# Minibinder design against an Actinokineospora DUF4279 domain-containing protein

Target sequence: MTAPRRVEVVATGVADTPEQAERMAAAGFGRQVLTPGPTWVDQDSKVAFDLVVGGDGGTDVDALLKQAFDRLAQAEPGLLDLRAAGFGVLVTVVLQLSDDDEVNPGFVLSTEQLAALARIGAEFQVAVYAV

Starting minibinder: MSELEREREELEEVKERLEELMERVKASGGKATPEEIEEFRSLEKKLEKFLKNPEIYDEVRSYVNLIWFFMRRAERQ

The two are predicted to dock like this:
Amino acid sequence: MTAPRRVEVVATGVADTPEQAERMAAAGFGRQVLTPGPTWVDQDSKVAFDLVVGGDGGTDVDALLKQAFDRLAQAEPGLLDLRAAGFGVLVTVVLQLSDDDEVNPGFVLSTEQLAALARIGAEFQVAVYAV
Amino acid sequence: MSELEREREELEEVKERLEELMERVKASGGKATPEEIEEFRSLEKKLEKFLKNPEIYDEVRSYVNLIWFFMRRAERQ
């Protein structure tokens, strides 16, 4: 049985202080379920957050990017404030591909999307996994 | 022990090692040494096999993205 293609857009950030963590949550980012338990919280300076937009195989990456960037636009005022305090965000397109994947996983970032990344100080990457 | 139980134990071991590594990097101000960067890459590689298991994919993907965040942040310092 061939695993289905999975495509996701993930924005990841790590709060360096409890104040940044509270502002991330106020900006609409969800806490990572995988954030280490009391060890991370008890250290007070590092809490991982993410914003995940995803779909199973056959999902158009450009459509997911639009959804992710719409969510980032909703969070942008808060992200701009956090950027001024030194906060960074990494945006990743995650492509999980199989030999049976008939859909071209290619995508295009528009100039507006590129400008949005630049405003919030985000880096962008593509992570490709074979399954 | 079943193969499923072995897989979950292996995942928990990887998660524990990642947590310890992140704590060391945090204690040094977020600066990972080249050796610690290699540890991040090794852990990412071990996590890749779990990405094909849909029951744990969301959890594993979040850990992988977190590894990338730390490696990118360390490289910029």

All structures and binding effects described here were computed, not measured.

## Helix 1 and the start of helix 3

Round 1 made the changes K26L and P54D. The binder's Lys26 had hydrogen-bonded to target Ser45, while Pro54 had no lasting contact. The variant was predicted to bind far better and became the parent sequence. Leu26 packed against target Lys46 and Phe87, and Asp54 formed salt bridges with target Arg5 and Arg6. Either the nonpolar packing or the charge pairing could have driven the gain.

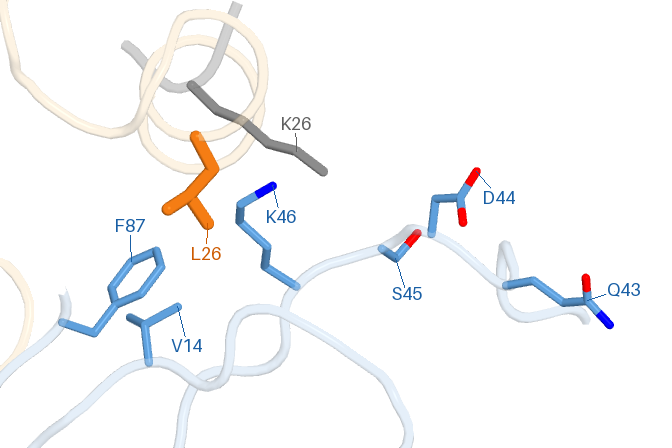
K26L near target Ser45, Lys46 and Phe87, with the old side chain gray, the new one orange and target residues blue. Here and below, any dashes link polar atoms that lie close in one sampled model; the discussion ignores those that don't recur across predictions.

Round 2 tried S62D and R72Y, replacing a hydrogen bond to target Asp50 and a salt bridge to target Glu123. This binder was a weaker predicted hit than the parent sequence and was dropped. Asp62 put negative charge beside Asp50, and Tyr72 lay against target Leu90 and Glu123 without a compensating charge. Both plausibly hurt.

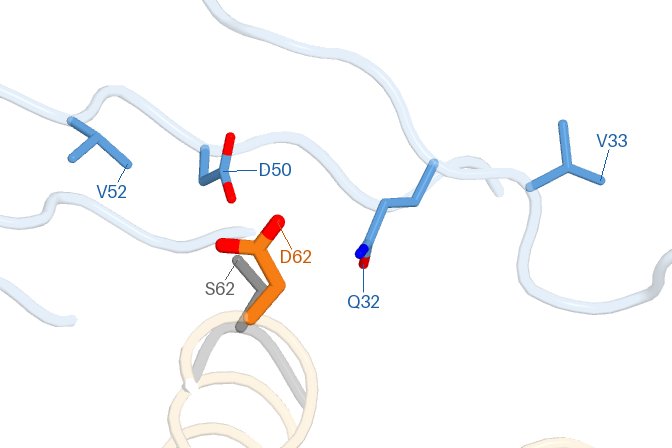
S62D near target Gln32, Asp50 and Val52.

Round 3 combined E19N and R61F. Glu19 had grazed target Thr35, whereas Arg61 paired with target Glu8 and rested on Val52. With these changes, the binder was expected to bind much less tightly, so neither was kept. Asn19 stayed peripheral, and Phe61 moved onto target Val94 and Tyr129. The likelier cost was the lost salt bridge, along with hydrogen bonds to target Gln96 and Asp50.

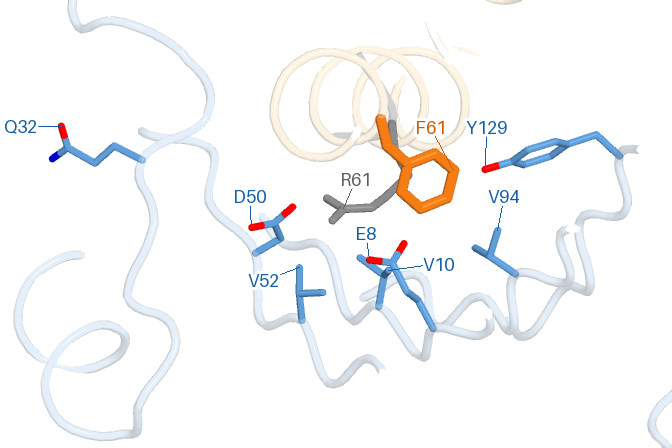
R61F near target Glu8, Val52, Val94 and Tyr129.

Round 4 introduced L51A, Y57S, E59Q and S62R. On the target, Leu51 had engaged Gln96 and Tyr129, Tyr57 had contacted Arg6 and Glu8, and Ser62 had bonded to Asp50. Glu59 had no steady partner. Afterward, the modelled binding was far looser, and the parent sequence stayed. Arg62 formed a salt bridge with Asp50, but Ser57 lost contact and Ala51 lacked the backbone hydrogen bond to Gln96. Those losses may have outweighed the new pairing, or arginine may have been too bulky.

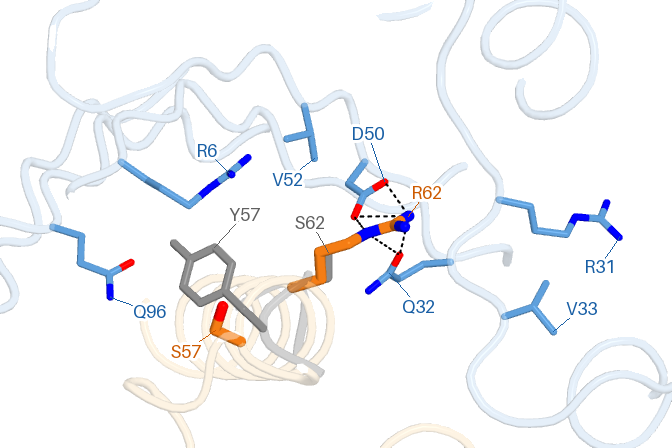
S62R and Y57S near target Arg6, Asp50 and Gln96.

Round 5 tested E19R, D54E, D58N and E59R. On the target, Glu19 had brushed Thr35, Asp54 had paired with Arg5 and Arg6, and Asp58 had sat near the like-charged Glu8. Glu59 had been free. The variant was predicted to bind worse and was set aside. Arg19 reached target Pro36 and Gly37, Asn58 relieved the charge conflict, and Arg59 stayed free. Glu54 lost the salt bridges despite keeping its charge, a possible but unisolated cause.

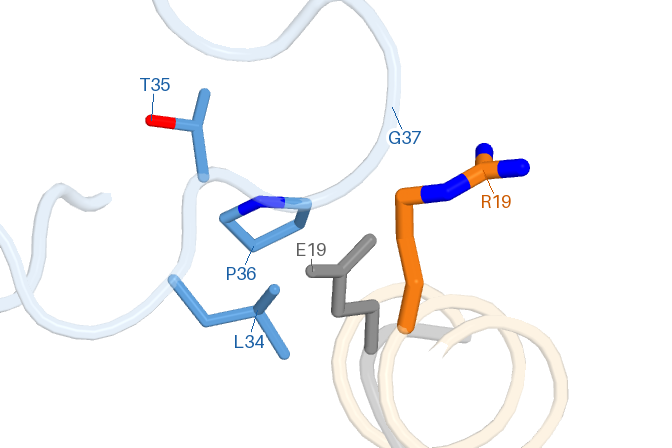
E19R near target Thr35, Pro36 and Gly37.

## Helix 3 against the target's strands

Round 6 paired A27D with N65L. Ala27 had no regular contact, and Asn65 lay against target Val10 and Thr12. The result was a stronger predicted hit and became the parent sequence. Asp27 remained unengaged, while Leu65 packed on target Val10, Thr92 and Val94. Leucine probably suited this largely nonpolar patch better than an amide, even though binder Trp68 gave up some packing.

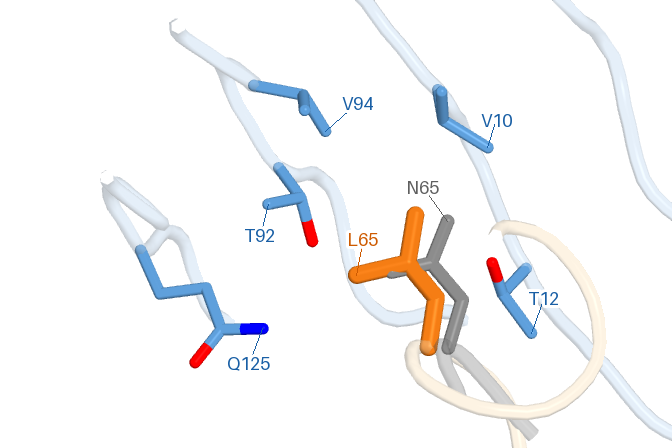
N65L near target Val10, Thr12, Thr92 and Val94.

Round 7 applied D27A and L65A to the unengaged aspartate and the leucine covering that patch. With them, the binder was expected to bind less tightly, and both were discarded. Ala27 found no partner, and Ala65 only skimmed target Val10 and Thr12. Binder Trp68 shifted onto target Thr92 and Val94, but apparently could not replace the leucine's bulk.

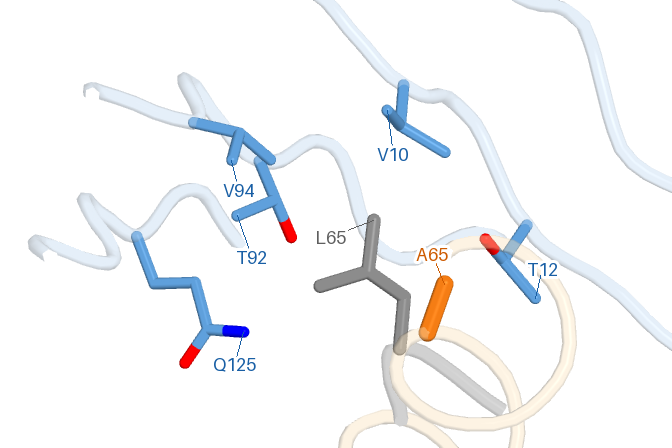
L65A near target Val10, Thr92 and Val94.

Round 8 made D54P and W68T. Asp54 had paired with target Arg5 and Arg6, and Trp68 had rested on target Gln125. After these changes, the binder was predicted to bind about as before, so the parent sequence remained. Pro54 hardly reached Arg6, but binder Asp58 took up a salt bridge to it, and Thr68 contacted target Leu90. Either both old side chains were dispensable, or the effects cancelled.

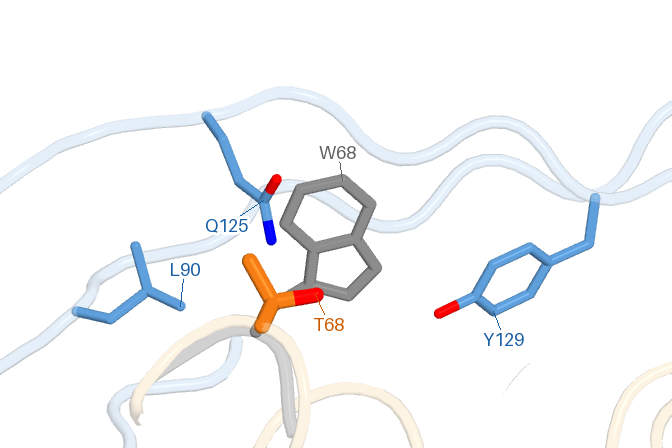
W68T near target Leu90, Gln125 and Tyr129.

Round 9 tried E23K and L66E. Glu23 had hydrogen-bonded to the backbone of target Gly37, and Leu66 had packed on target Thr12, Leu34 and Ala48. The variant was predicted to bind far worse and was dropped. Lys23 lost contact, Glu66 retained only Ala48, and neighboring packing thinned. A carboxylate in such nonpolar surroundings was probably costly, though the lost hydrogen bond may have contributed.

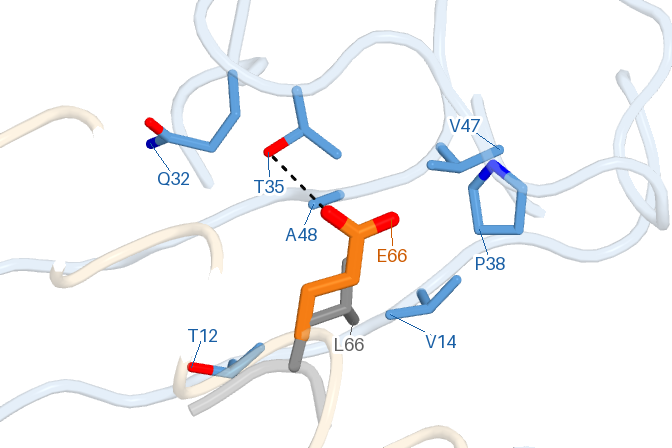
L66E near target Thr12, Val14 and Ala48.

Round 10 combined D27I, D54W, S62N and F69L. Asp27 had been free, Asp54 paired with the target arginines, and Ser62 contacted target Gln32 and Asp50. Phe69 had spanned target Thr12, Gly13, Val14 and Leu90. This binder was a weaker predicted hit and was not kept. Ile27 stayed free, and Asn62 preserved the Asp50 hydrogen bond. Trp54 traded salt bridges for packing on target Ala3 and Pro4, and Leu69 missed Val14, perhaps covering the strands less well than a flat ring.

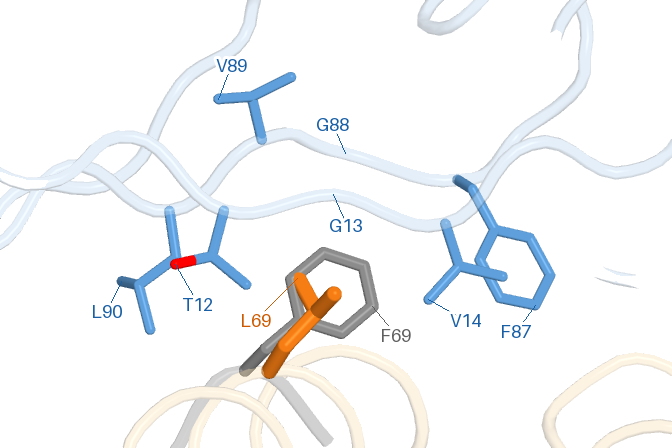
F69L near target Thr12, Gly13, Val14 and Leu90.

Round 11 tested M22K and L66M. Both old residues had packed on target Leu34, with Leu66 also touching Thr12 and Ala48. With this pair, the binder was expected to bind much less tightly, and the parent sequence stood. Met66 kept Leu34 and Ala48 but exchanged Thr12 for target Gln32. Lys22 only grazed Leu34 and target Lys46, so replacing nonpolar packing with a charge near another lysine was a plausible cause.

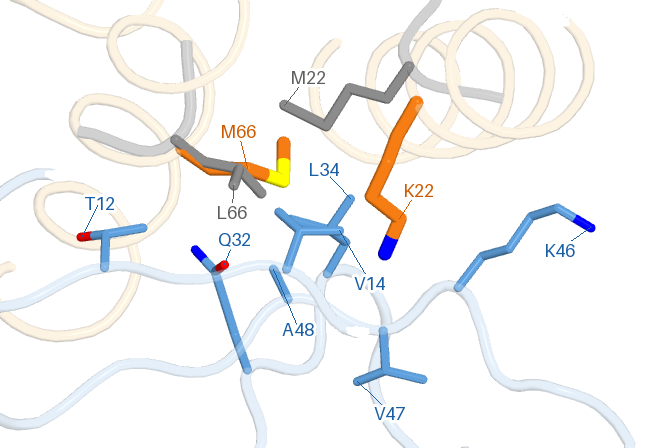
L66M and M22K near target Thr12, Leu34, Lys46 and Ala48.

## Salt bridges and the rim of the interface

Round 12 introduced R61E and R72L. Arg61 had formed salt bridges with target Glu8 and Asp50, and Arg72 with target Glu123. After the changes, the computed binding was looser, and neither was retained. Glu61 faced Glu8 with a like charge, while Leu72 kept only its packing on target Leu90. These acidic sites seemed to prefer positive partners.

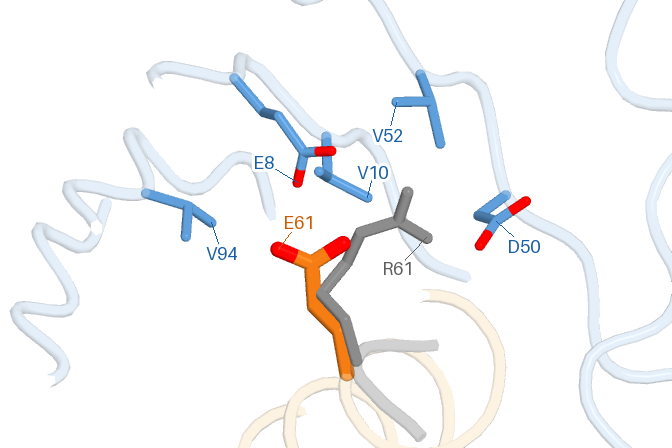
R61E near target Glu8, Asp50 and Val94.

Round 13 made D27Q and E44Y. Binder Asp27 had no steady contact, and Glu44 just reached target Tyr129. The variant was predicted to bind about as well, leaving the parent sequence in place. Neither new residue engaged the target, suggesting that these positions mattered little.

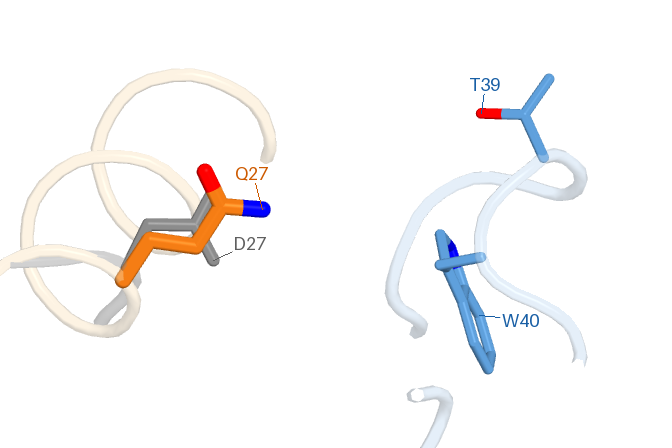
D27Q near target Thr39 and Trp40.

Round 14 combined E19N, E23A, G30F and W68T. On the target, Glu19 had touched Thr35, Glu23 had bonded to Gly37, and Trp68 had rested on Gln125. Gly30 had no partner. This binder was a stronger predicted hit and became the parent sequence. Asn19 kept Thr35, while Ala23, Phe30 and Thr68 packed on target Trp40, Phe87 and Leu90, respectively. Added nonpolar contact plausibly helped, though no change was tested alone. The gain also pointed further toward R61F as the problem in round 3.

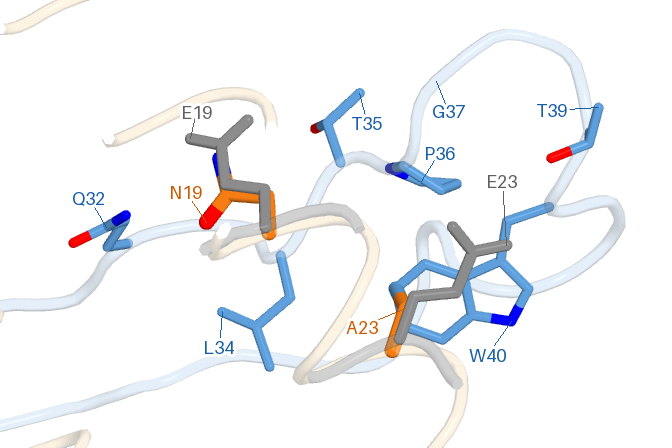
E19N and E23A near target Thr35, Gly37 and Trp40.

Round 15 tried E16R and R76K. Glu16 had been unengaged, and Arg76 paired with target Glu123. With these changes, the binder was expected to bind about as tightly, and they were not adopted. Arg16 found no partner, and Lys76 scarcely reached Glu123. That salt bridge seemed dispensable, perhaps because binder Arg72 served the same glutamate.

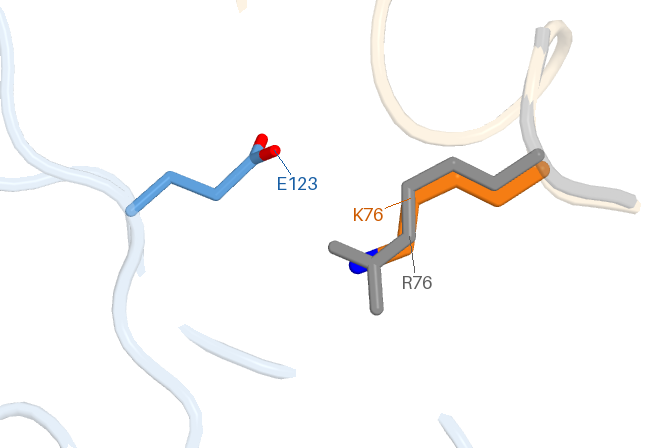
R76K near target Glu123.

Round 16 tested E20T, F30L, R61Y and R72M. On the target, Glu20 had touched Gly37, Phe30 had packed on Phe87, and the arginines had paired with Glu8 and Glu123. Afterward, the binder was predicted to bind far more loosely, so the parent sequence was kept. Thr20 lost contact, while Leu30 still touched Phe87. Tyr61 packed on target Val94 and hydrogen-bonded to Tyr129, and Met72 lay against Glu123. These contacts apparently could not replace the salt bridges.

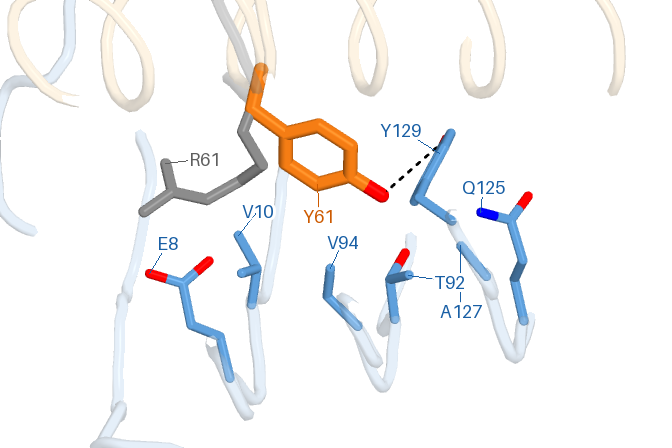
R61Y near target Glu8, Val94 and Tyr129.

## The interface as a whole

The best design came from round 14 and carried E19N, E23A, K26L, A27D, G30F, P54D, N65L and W68T. It was predicted to bind far better than the start, with a confidently modelled interface.

Final sequence: MSELEREREELEEVKERLNELMARVLDSGFKATPEEIEEFRSLEKKLEKFLKNDEIYDEVRSYVLLITFFMRRAERQ

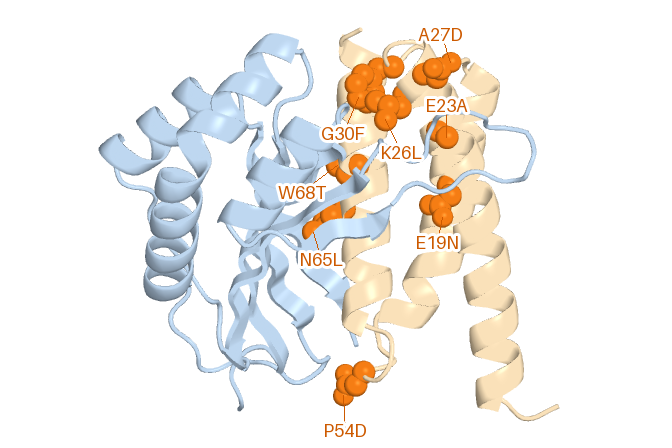
The final complex, with the target pale blue, the binder pale orange and side chains that differ from the start as orange spheres.

The predictions favored a nonpolar center on binder helix 3: Leu65 on target Val10 and Thr92, Leu66 on Thr12 and Ala48, and Phe69 across Thr12, Val14 and Leu90. Beside it, they favored binder Met22 on target Leu34, and Leu26 and Phe30 on target Phe87.

Around that center, they favored binder Arg61 and Arg72 opposite target Glu8 and Glu123, a small, neutral Ser62 at target Asp50, and retention of binder Leu51 and Tyr57. Support for binder Asp54 was mixed, and positions 16, 27, 44, 68 and 76 looked tolerant.

Since changes always came in groups, these preferences remained inferences. The predictions argued against charges at binder positions 22, 62 and 66, smaller side chains at 65 and 69, and trading Arg61 or Arg72 for extra packing.